Student: Which surface of the target does this binder cover? The target is the 16S rRNA methyltransferase RsmD from Verrucomicrobiota, and the binder is a 66-residue minibinder.

Target: MRISGGKARGIPLRSRKAQGLRPATEANRERLFSSIGDQVLQTRILDLFAGTGSYGLEGLSRGASHATFVEKNRKVSQVLCENIAGVLKSACLPTSAAKVIVRDVLNLLKSVPANPFDLIFLDPPYFELNDLKGQLFDRLLKNKFVHSDSLLIHECPAGESESPEGWQLVRTLGKAGKGSPIFHLFQKSN

Starting binder: HMTRAEQDDDRIEYLIQQIGISYNMLADFPFDPGSEDDVDTVQDVTETIIKLIEELIALIEERRNL

Backbone model:
Amino acid sequence: MRISGGKARGIPLRSRKAQGLRPATEANRERLFSSIGDQVLQTRILDLFAGTGSYGLEGLSRGASHATFVEKNRKVSQVLCENIAGVLKSACLPTSAAKVIVRDVLNLLKSVPANPFDLIFLDPPYFELNDLKGQLFDRLLKNKFVHSDSLLIHECPAGESESPEGWQLVRTLGKAGKGSPIFHLFQKSN
Amino acid sequence: HMTRAEQDDDRIEYLIQQIGISYNMLADFPFDPGSEDDVDTVQDVTETIIKLIEELIALIEERRNL
Repeated sequence: MRISGGKARGIPLRSRKAQGLRPATEANRERLFSSIGDQVLQTRILDLFAGTGSYGLEGLSRGASHATFVEKNRKVSQVLCENIAGVLKSACLPTSAAKVIVRDVLNLLKSVPANPFDLIFLDPPYFELNDLKGQLFDRLLKNKFVHSDSLLIHECPAGESESPEGWQLVRTLGKAGKGSPIFHLFQKSN
Repeated sequence: HMTRAEQDDDRIEYLIQQIGISYNMLADFPFDPGSEDDVDTVQDVTETIIKLIEELIALIEERRNL
């Protein structure tokens, strides 16, 4: 699996364990960032459930100014640090462009960040999605992780349709019935 | 196609980045002294940082002698 575009294009992303990331996920990531286009430039990214860091690192490669990666597994987070170093070097970015937080996402979201994020990637394990989704979306709003122009990108199984309270669905990418995940793009409601 | 010196310079840059990221992760880590997992995490990350620093020192010494 590799960074698909930007200054770090072609940099390999390592995984310590089988991550279940497939070529179709790579293609969907390319489609996502092609759709976002220049909106990635000079943004602050929050990559929840970071894993290998593929979403946050793709954003950094394509011109984001900062990415915070949240990963609770300490062995995965060490591999994540390796992937970050490769991308930062290739993209000529300083160490301060990336931050790794080894914590459970729900616990992290109980705190208040110094600054809100412009792009938020949300890719939780599918089997926990319904129980997790309401809490994640609520804490992101209430604890000021987002602002009025923030874009939350939720990767989910096909068929998910409802906007959580306080959020409005602004775009859907991907096709149902192909076995590929769909991206729902949300913004904070007025 | 890279020379030995160019390969060493690439590795030095990579190591500096990885050491910095790993240090910042450790510095922000919410350490619970009663948690065996937290103790293991601090130990694992610290041992990794030490190995990275040792490799960096060796490459810098080699570069000085070129």

Tutor: It covers a helix and the neighboring loop and strand, where hydrophobic side chains lie between charged ones. Both the complexes and the binding outcomes are computed, not measured. Each variant is compared with its parent, the best design so far.

Student: Consider isoleucine 21 to tryptophan with phenylalanine 29 to valine. Does that raise, lower or preserve binding?

Tutor: It lowers predicted binding, so the parent stays. Ile21, on the binder's first helix, rests against the target's Cys81, Ile84, Ala85 and Leu88, while Phe29, in the binder's loop, grazes target Val102. The variant cannot be placed reliably. Tryptophan may be too bulky, but either mutation could be responsible.

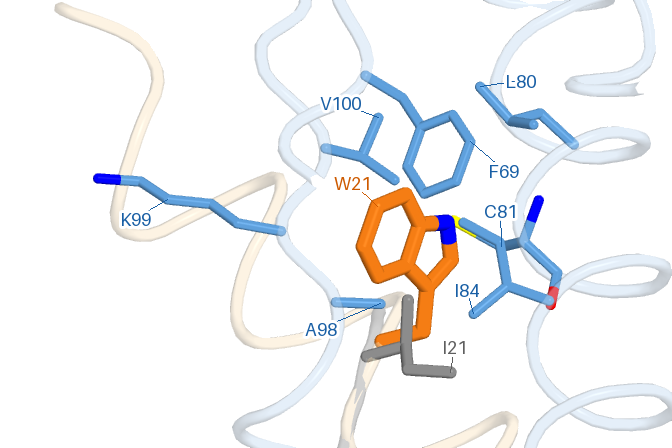
Isoleucine 21 to tryptophan, overlaid on the parent's pose near target Cys81, Ile84 and Val100, with the old side chain gray, the new one orange and target residues blue. Dashes in these pictures mark polar contacts in a single prediction; the text counts only contacts that most of the models share.

Student: What's the binding outcome of glutamate 13 to glutamine?

Tutor: No meaningful shift is predicted, and the parent stays. Both side chains lean from the first helix onto target Lys89, so the charge seems dispensable here.

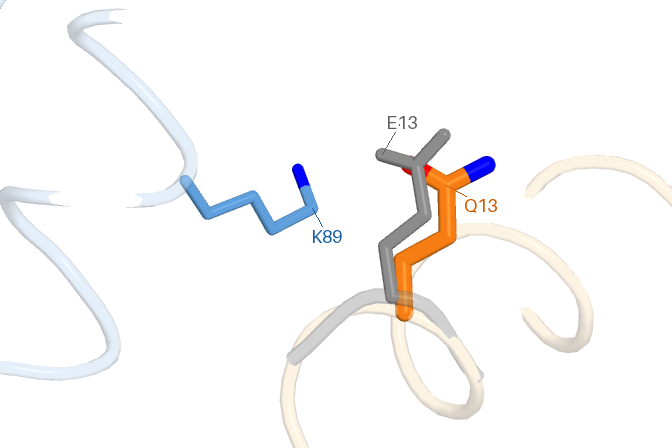
Glutamate 13 to glutamine, beside target Lys89.

Student: Is aspartate 44 to glutamate with valine 45 to tryptophan bad news for binding?

Tutor: No, predicted binding rises sharply, and this becomes the parent. On the binder's second helix, Val45 hardly reaches target Gln78, whereas Trp45 lies against Arg74, Gln78 and Val102. Binder position 44 loses its salt bridge to target Arg74 and only brushes Lys75 and Gln78. The large ring plausibly fills unused space, though the two mutations aren't separated.

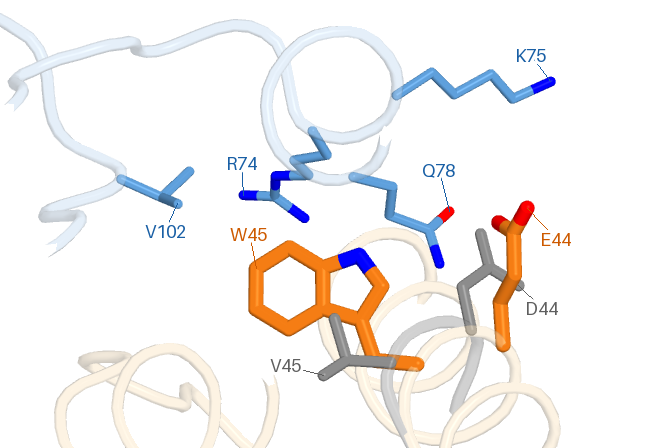
Valine 45 to tryptophan and aspartate 44 to glutamate, with target Arg74, Lys75, Gln78 and Val102.

Student: Does the threonine 41 to glutamate variant bind less well than the parent?

Tutor: Yes, far less well in the prediction, so it is dropped. Thr41, on the second helix, hydrogen bonds to target Arg74. Glutamate makes a salt bridge instead, but binder Ile21 loses the target's Thr95 and Ala98, and binder Met25 loses Ser77. The longer side chain may disturb the fit elsewhere, despite some new contacts.

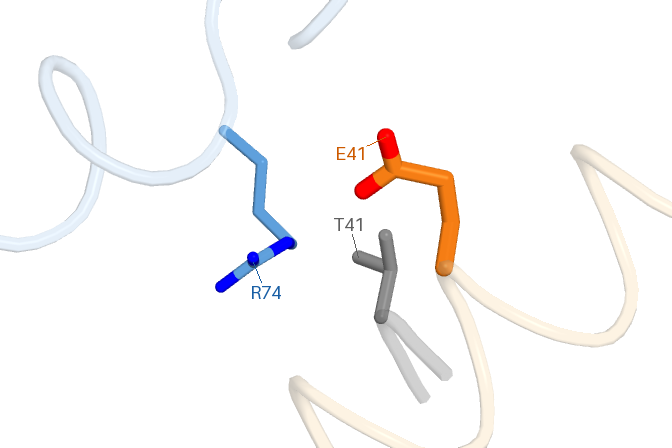
Threonine 41 to glutamate, beside target Arg74.

Student: After methionine 25 to glycine and tryptophan 45 to leucine, how well does it bind?

Tutor: Much less well, the prediction says, and the parent stays. Met25, on the first helix, touches the target's Ser77, Cys81, Val100 and Val102, and binder Trp45 covers the adjoining patch. The variant has no dependable binding arrangement. Both mutations remove hydrophobic bulk, and glycine can also loosen a helix.

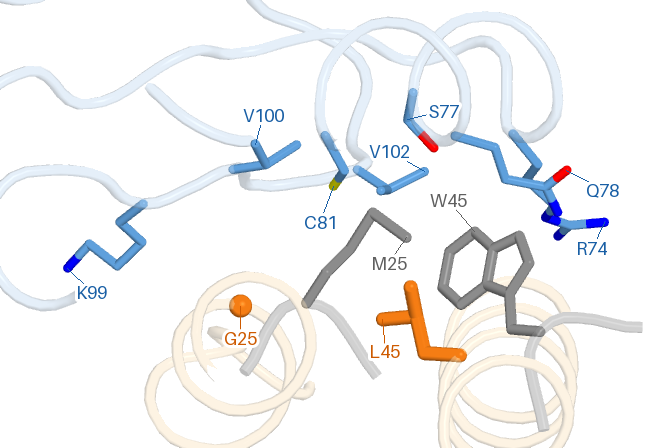
Methionine 25 to glycine and tryptophan 45 to leucine, with target Arg74, Gln78, Cys81 and Val102.

Student: Is binding enhanced by aspartate 28 to glutamate with threonine 41 to tryptophan?

Tutor: No, predicted binding is diminished, so neither is kept. On the first helix, position 28 trades its salt bridge with target Lys99 for simple contact. Binder Trp41 touches target Arg74 without threonine's hydrogen bond, and binder Trp45 loses Arg74 and Val102. The two rings may compete for room.

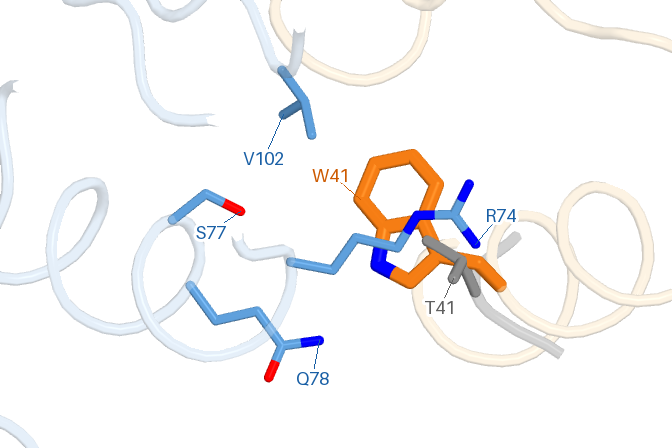
Threonine 41 to tryptophan, with target Arg74, Ser77, Gln78 and Val102.

Student: Consider glutamine 17 to arginine with asparagine 24 to glutamine. Does binding rise, fall or hold?

Tutor: It is predicted to rise, and both first-helix mutations carry forward. Arg17 keeps the hydrogen bond to the target's Leu93 backbone, gives up one to Thr95 and adds contact with Lys89. Binder Asn24 scarcely meets target Thr95, but the longer Gln24 reaches Lys99 and hydrogen bonds to the Val100 backbone. Extra reach may help at either position.

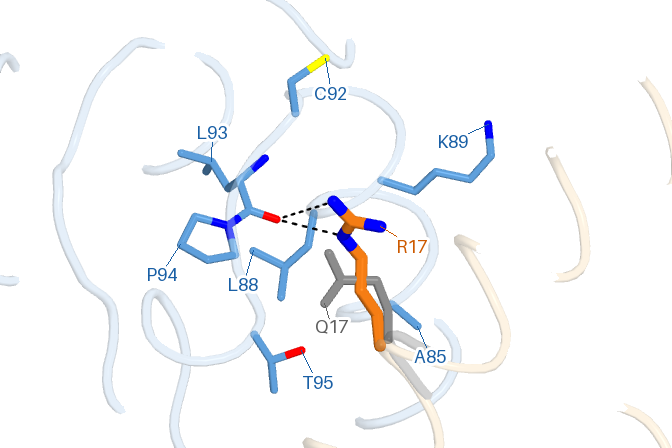
Glutamine 17 to arginine, with target Ala85, Leu88, Lys89 and Leu93.

Student: What's the outcome of arginine 17 to tryptophan with phenylalanine 29 to histidine?

Tutor: A large reduction in predicted binding, so the parent stays. Binder Trp17 hydrogen bonds to the backbone of target Ala85 instead of Leu93. Binder position 29 leaves target Arg74 and bonds to the Val102 backbone. The whole binder shifts, and its Asp10 loses a salt bridge to target Lys89. The new bonds apparently don't compensate.

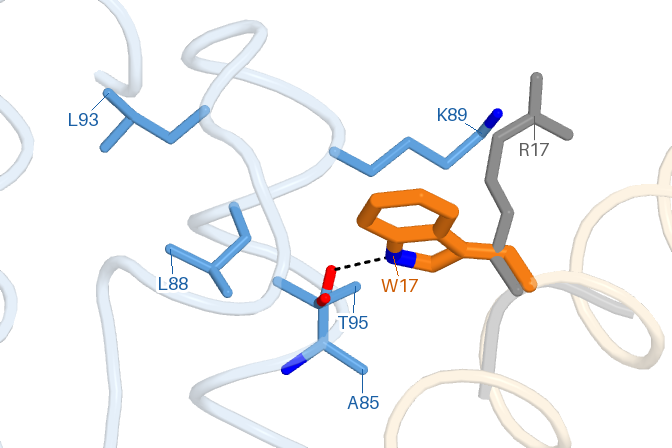
Arginine 17 to tryptophan, with the parent overlaid on the new pose, near target Ala85, Lys89 and Leu93.

Student: Is aspartate 10 to alanine with tyrosine 14 to methionine bad news?

Tutor: Yes, predicted binding suffers badly, and both are dropped. On the first helix, Ala10 cannot form aspartate's salt bridge with target Lys89. Binder Met14 still covers target Ala85 and Gly86, but lacks tyrosine's hydrogen bond to the Glu82 backbone. Either polar loss could matter.

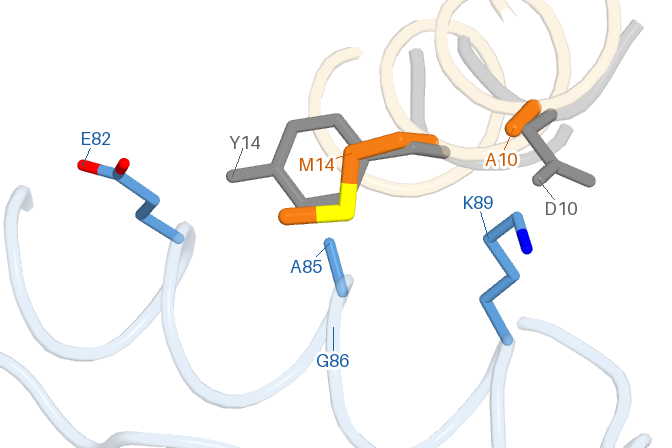
Tyrosine 14 to methionine and aspartate 10 to alanine, with target Glu82, Ala85, Gly86 and Lys89.

Student: Does the variant with isoleucine 21 to tryptophan and proline 30 to glutamate bind less well?

Tutor: Yes, it is expected to bind far less well, so the parent stays. Binder Ile21 nestles among the target's Cys81, Ile84, Leu88, Thr95 and Ala98, and Pro30, in the binder's loop, touches target Arg103. No trustworthy placement emerges for the variant. Crowding at 21 or a more flexible loop could explain that.

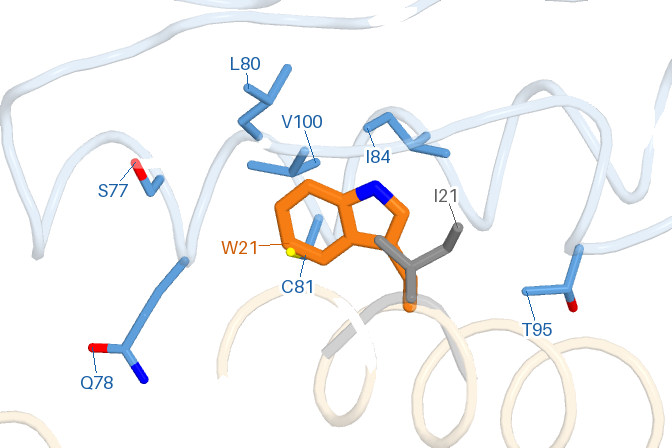
Isoleucine 21 to tryptophan, overlaid on the parent's pose near target Cys81, Ile84 and Thr95.

Student: After aspartate 10 to glutamate, how well does it bind?

Tutor: Far less well by prediction, so Asp10 stays. Both side chains form a salt bridge with target Lys89, so the local contacts don't explain it. Elsewhere the binder gains salt bridges to target Arg74, while its Ile21 loses Ala98 and its Met25 loses Ser77 and Cys81. Perhaps the extra length unsettles the central packing.

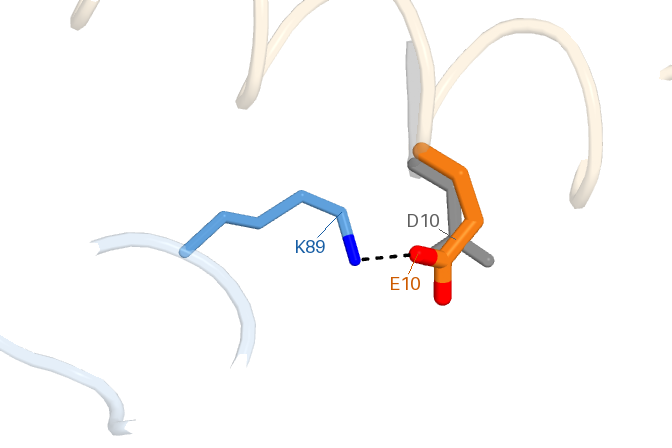
Aspartate 10 to glutamate, beside target Lys89.

Student: Is binding enhanced by glutamine 18 to leucine?

Tutor: Yes, predicted binding is enhanced, and this becomes the parent. On the first helix, Gln18 rests on target Ala85, whereas Leu18 also covers Cys81 and Glu82. A nonpolar side chain seems to suit this stretch, even though binder Tyr14 loses its hydrogen bond to the target's Glu82 backbone.

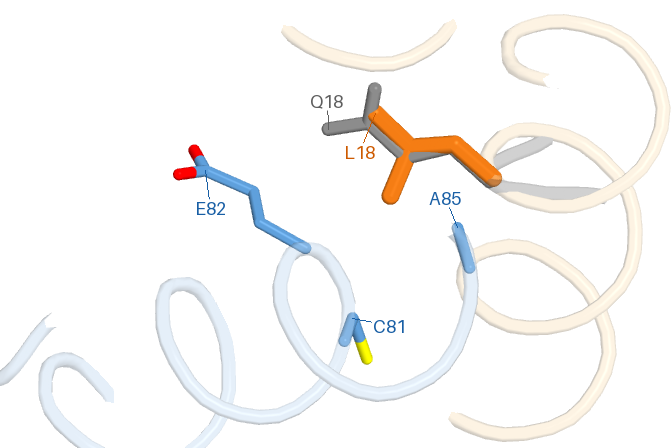
Glutamine 18 to leucine, with target Cys81, Glu82 and Ala85.

Student: Consider glycine 20 to methionine with tryptophan 45 to arginine. Does that raise, lower or preserve binding?

Tutor: It greatly lowers predicted binding, and neither is kept. Met20, on the first helix, makes fuller contact with target Thr95, but binder Arg45 only skims the target's Arg74 and Val102 and loses Gln78. Binder Ile21 also comes away from the target's strand. Losing the ring and placing a positive charge near Arg74 are both plausible costs.

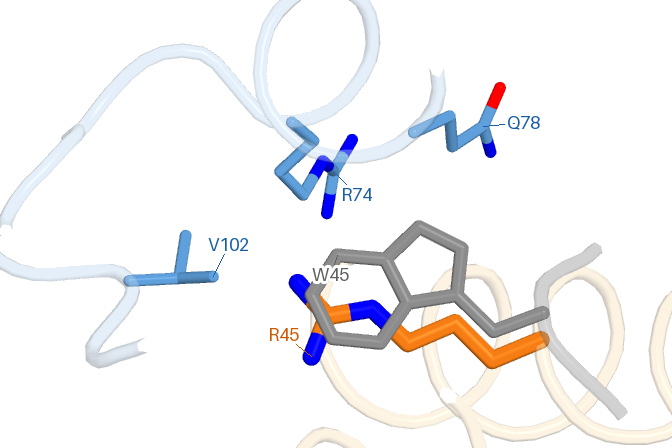
Tryptophan 45 to arginine, with target Arg74, Gln78 and Val102.

Student: What's the outcome of isoleucine 21 to tyrosine with glutamate 44 to asparagine?

Tutor: A steep predicted reduction, so the parent stays. In the parent, Ile21 fits between the target's helix and strand, and Glu44 forms a salt bridge with target Lys75. The variant's position is too uncertain to read contacts from. Tyrosine may not fit, and asparagine has no charge to pair with the lysine.

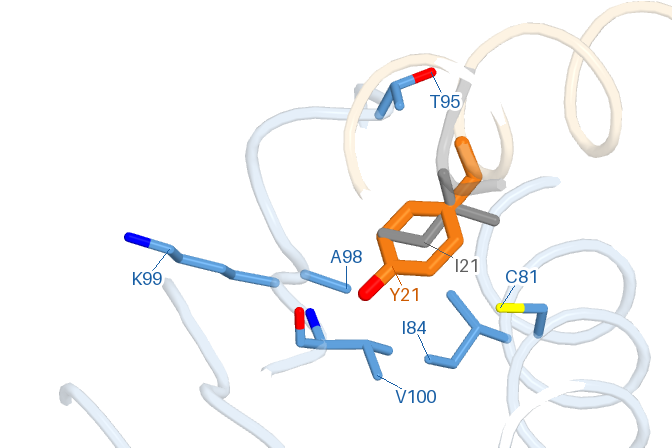
Isoleucine 21 to tyrosine, with target Cys81, Ile84, Ala98 and Val100.

Student: Is methionine 25 to lysine bad news for binding?

Tutor: Yes, predicted binding suffers heavily, and Met25 stays. This mutation alone leaves the binder without a convincing placement. Methionine sits against the target's Ser77, Cys81, Val100 and Val102, a mostly nonpolar patch where burying lysine's charge would probably be costly.

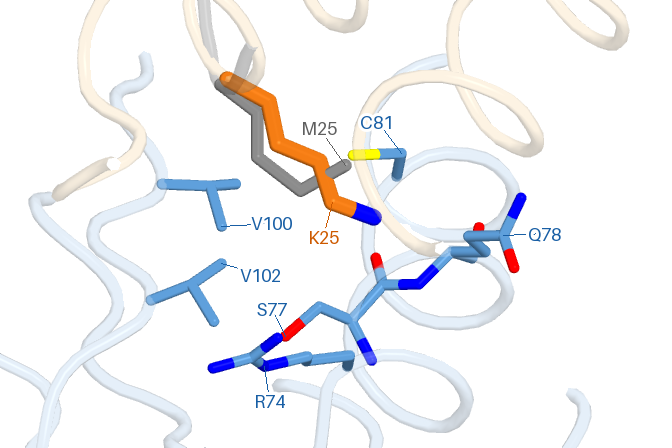
Methionine 25 to lysine, overlaid on the parent's pose near target Ser77, Cys81, Val100 and Val102.

Student: Does the variant with glycine 20 to serine and isoleucine 21 to tryptophan bind less well?

Tutor: Yes, its computed binding is far weaker, so it is dropped. Binder Gly20 just grazes target Thr95, while binder Ile21 meets Cys81, Ile84, Ala98, Lys99 and Val100. The variant finds no reliable position. Every variant with an aromatic residue at 21 shares that problem, which suggests limited room, though each carries a second mutation.

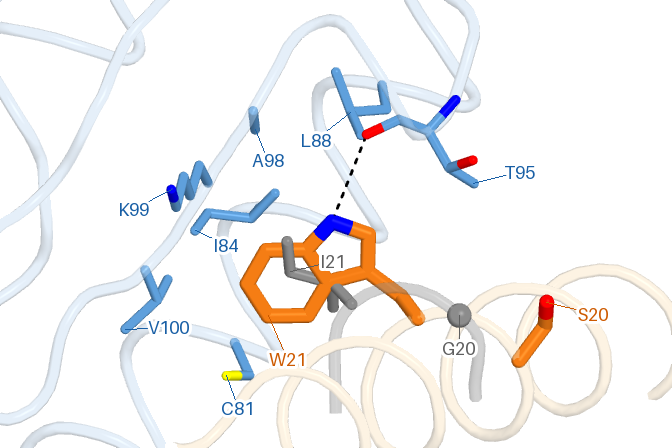
Isoleucine 21 to tryptophan and glycine 20 to serine, with target Cys81, Ile84, Thr95 and Val100.

Student: Which design comes out best overall?

Tutor: The one combining glutamine 17 to arginine, glutamine 18 to leucine, asparagine 24 to glutamine, aspartate 44 to glutamate and valine 45 to tryptophan. It is predicted to bind far better than the start, and its interface is modelled with confidence.

Final binder: HMTRAEQDDDRIEYLIRLIGISYQMLADFPFDPGSEDDVDTVQEWTETIIKLIEELIALIEERRNL

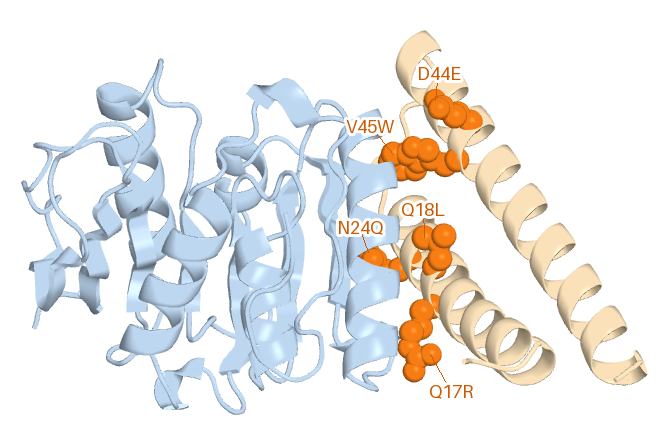
The whole final complex, with the target pale blue, the binder pale orange and side chains that differ from the start as orange spheres.

Student: So what does this target want from a binder?

Tutor: The predictions favor a hydrophobic center of moderate size, with the binder's Leu18, Ile21 and Met25 gathered around target Cys81. Beside it they favor a broad aromatic side chain, binder Trp45, across the target's Arg74, Gln78 and Val102.

Around that center, they favor polar side chains of suitable length. The binder's Asp10 and Asp28 pair with target Lys89 and Lys99, its Thr41 hydrogen bonds to target Arg74, and its Arg17 and Gln24 reach the target's backbone at Leu93 and Val100.

They argue against lysine at binder position 25 and, from paired mutations only, against aromatics at 21 or giving up the ring at 45. They also disfavor glutamate at 10 or 41, where a salt bridge forms but some central packing is lost.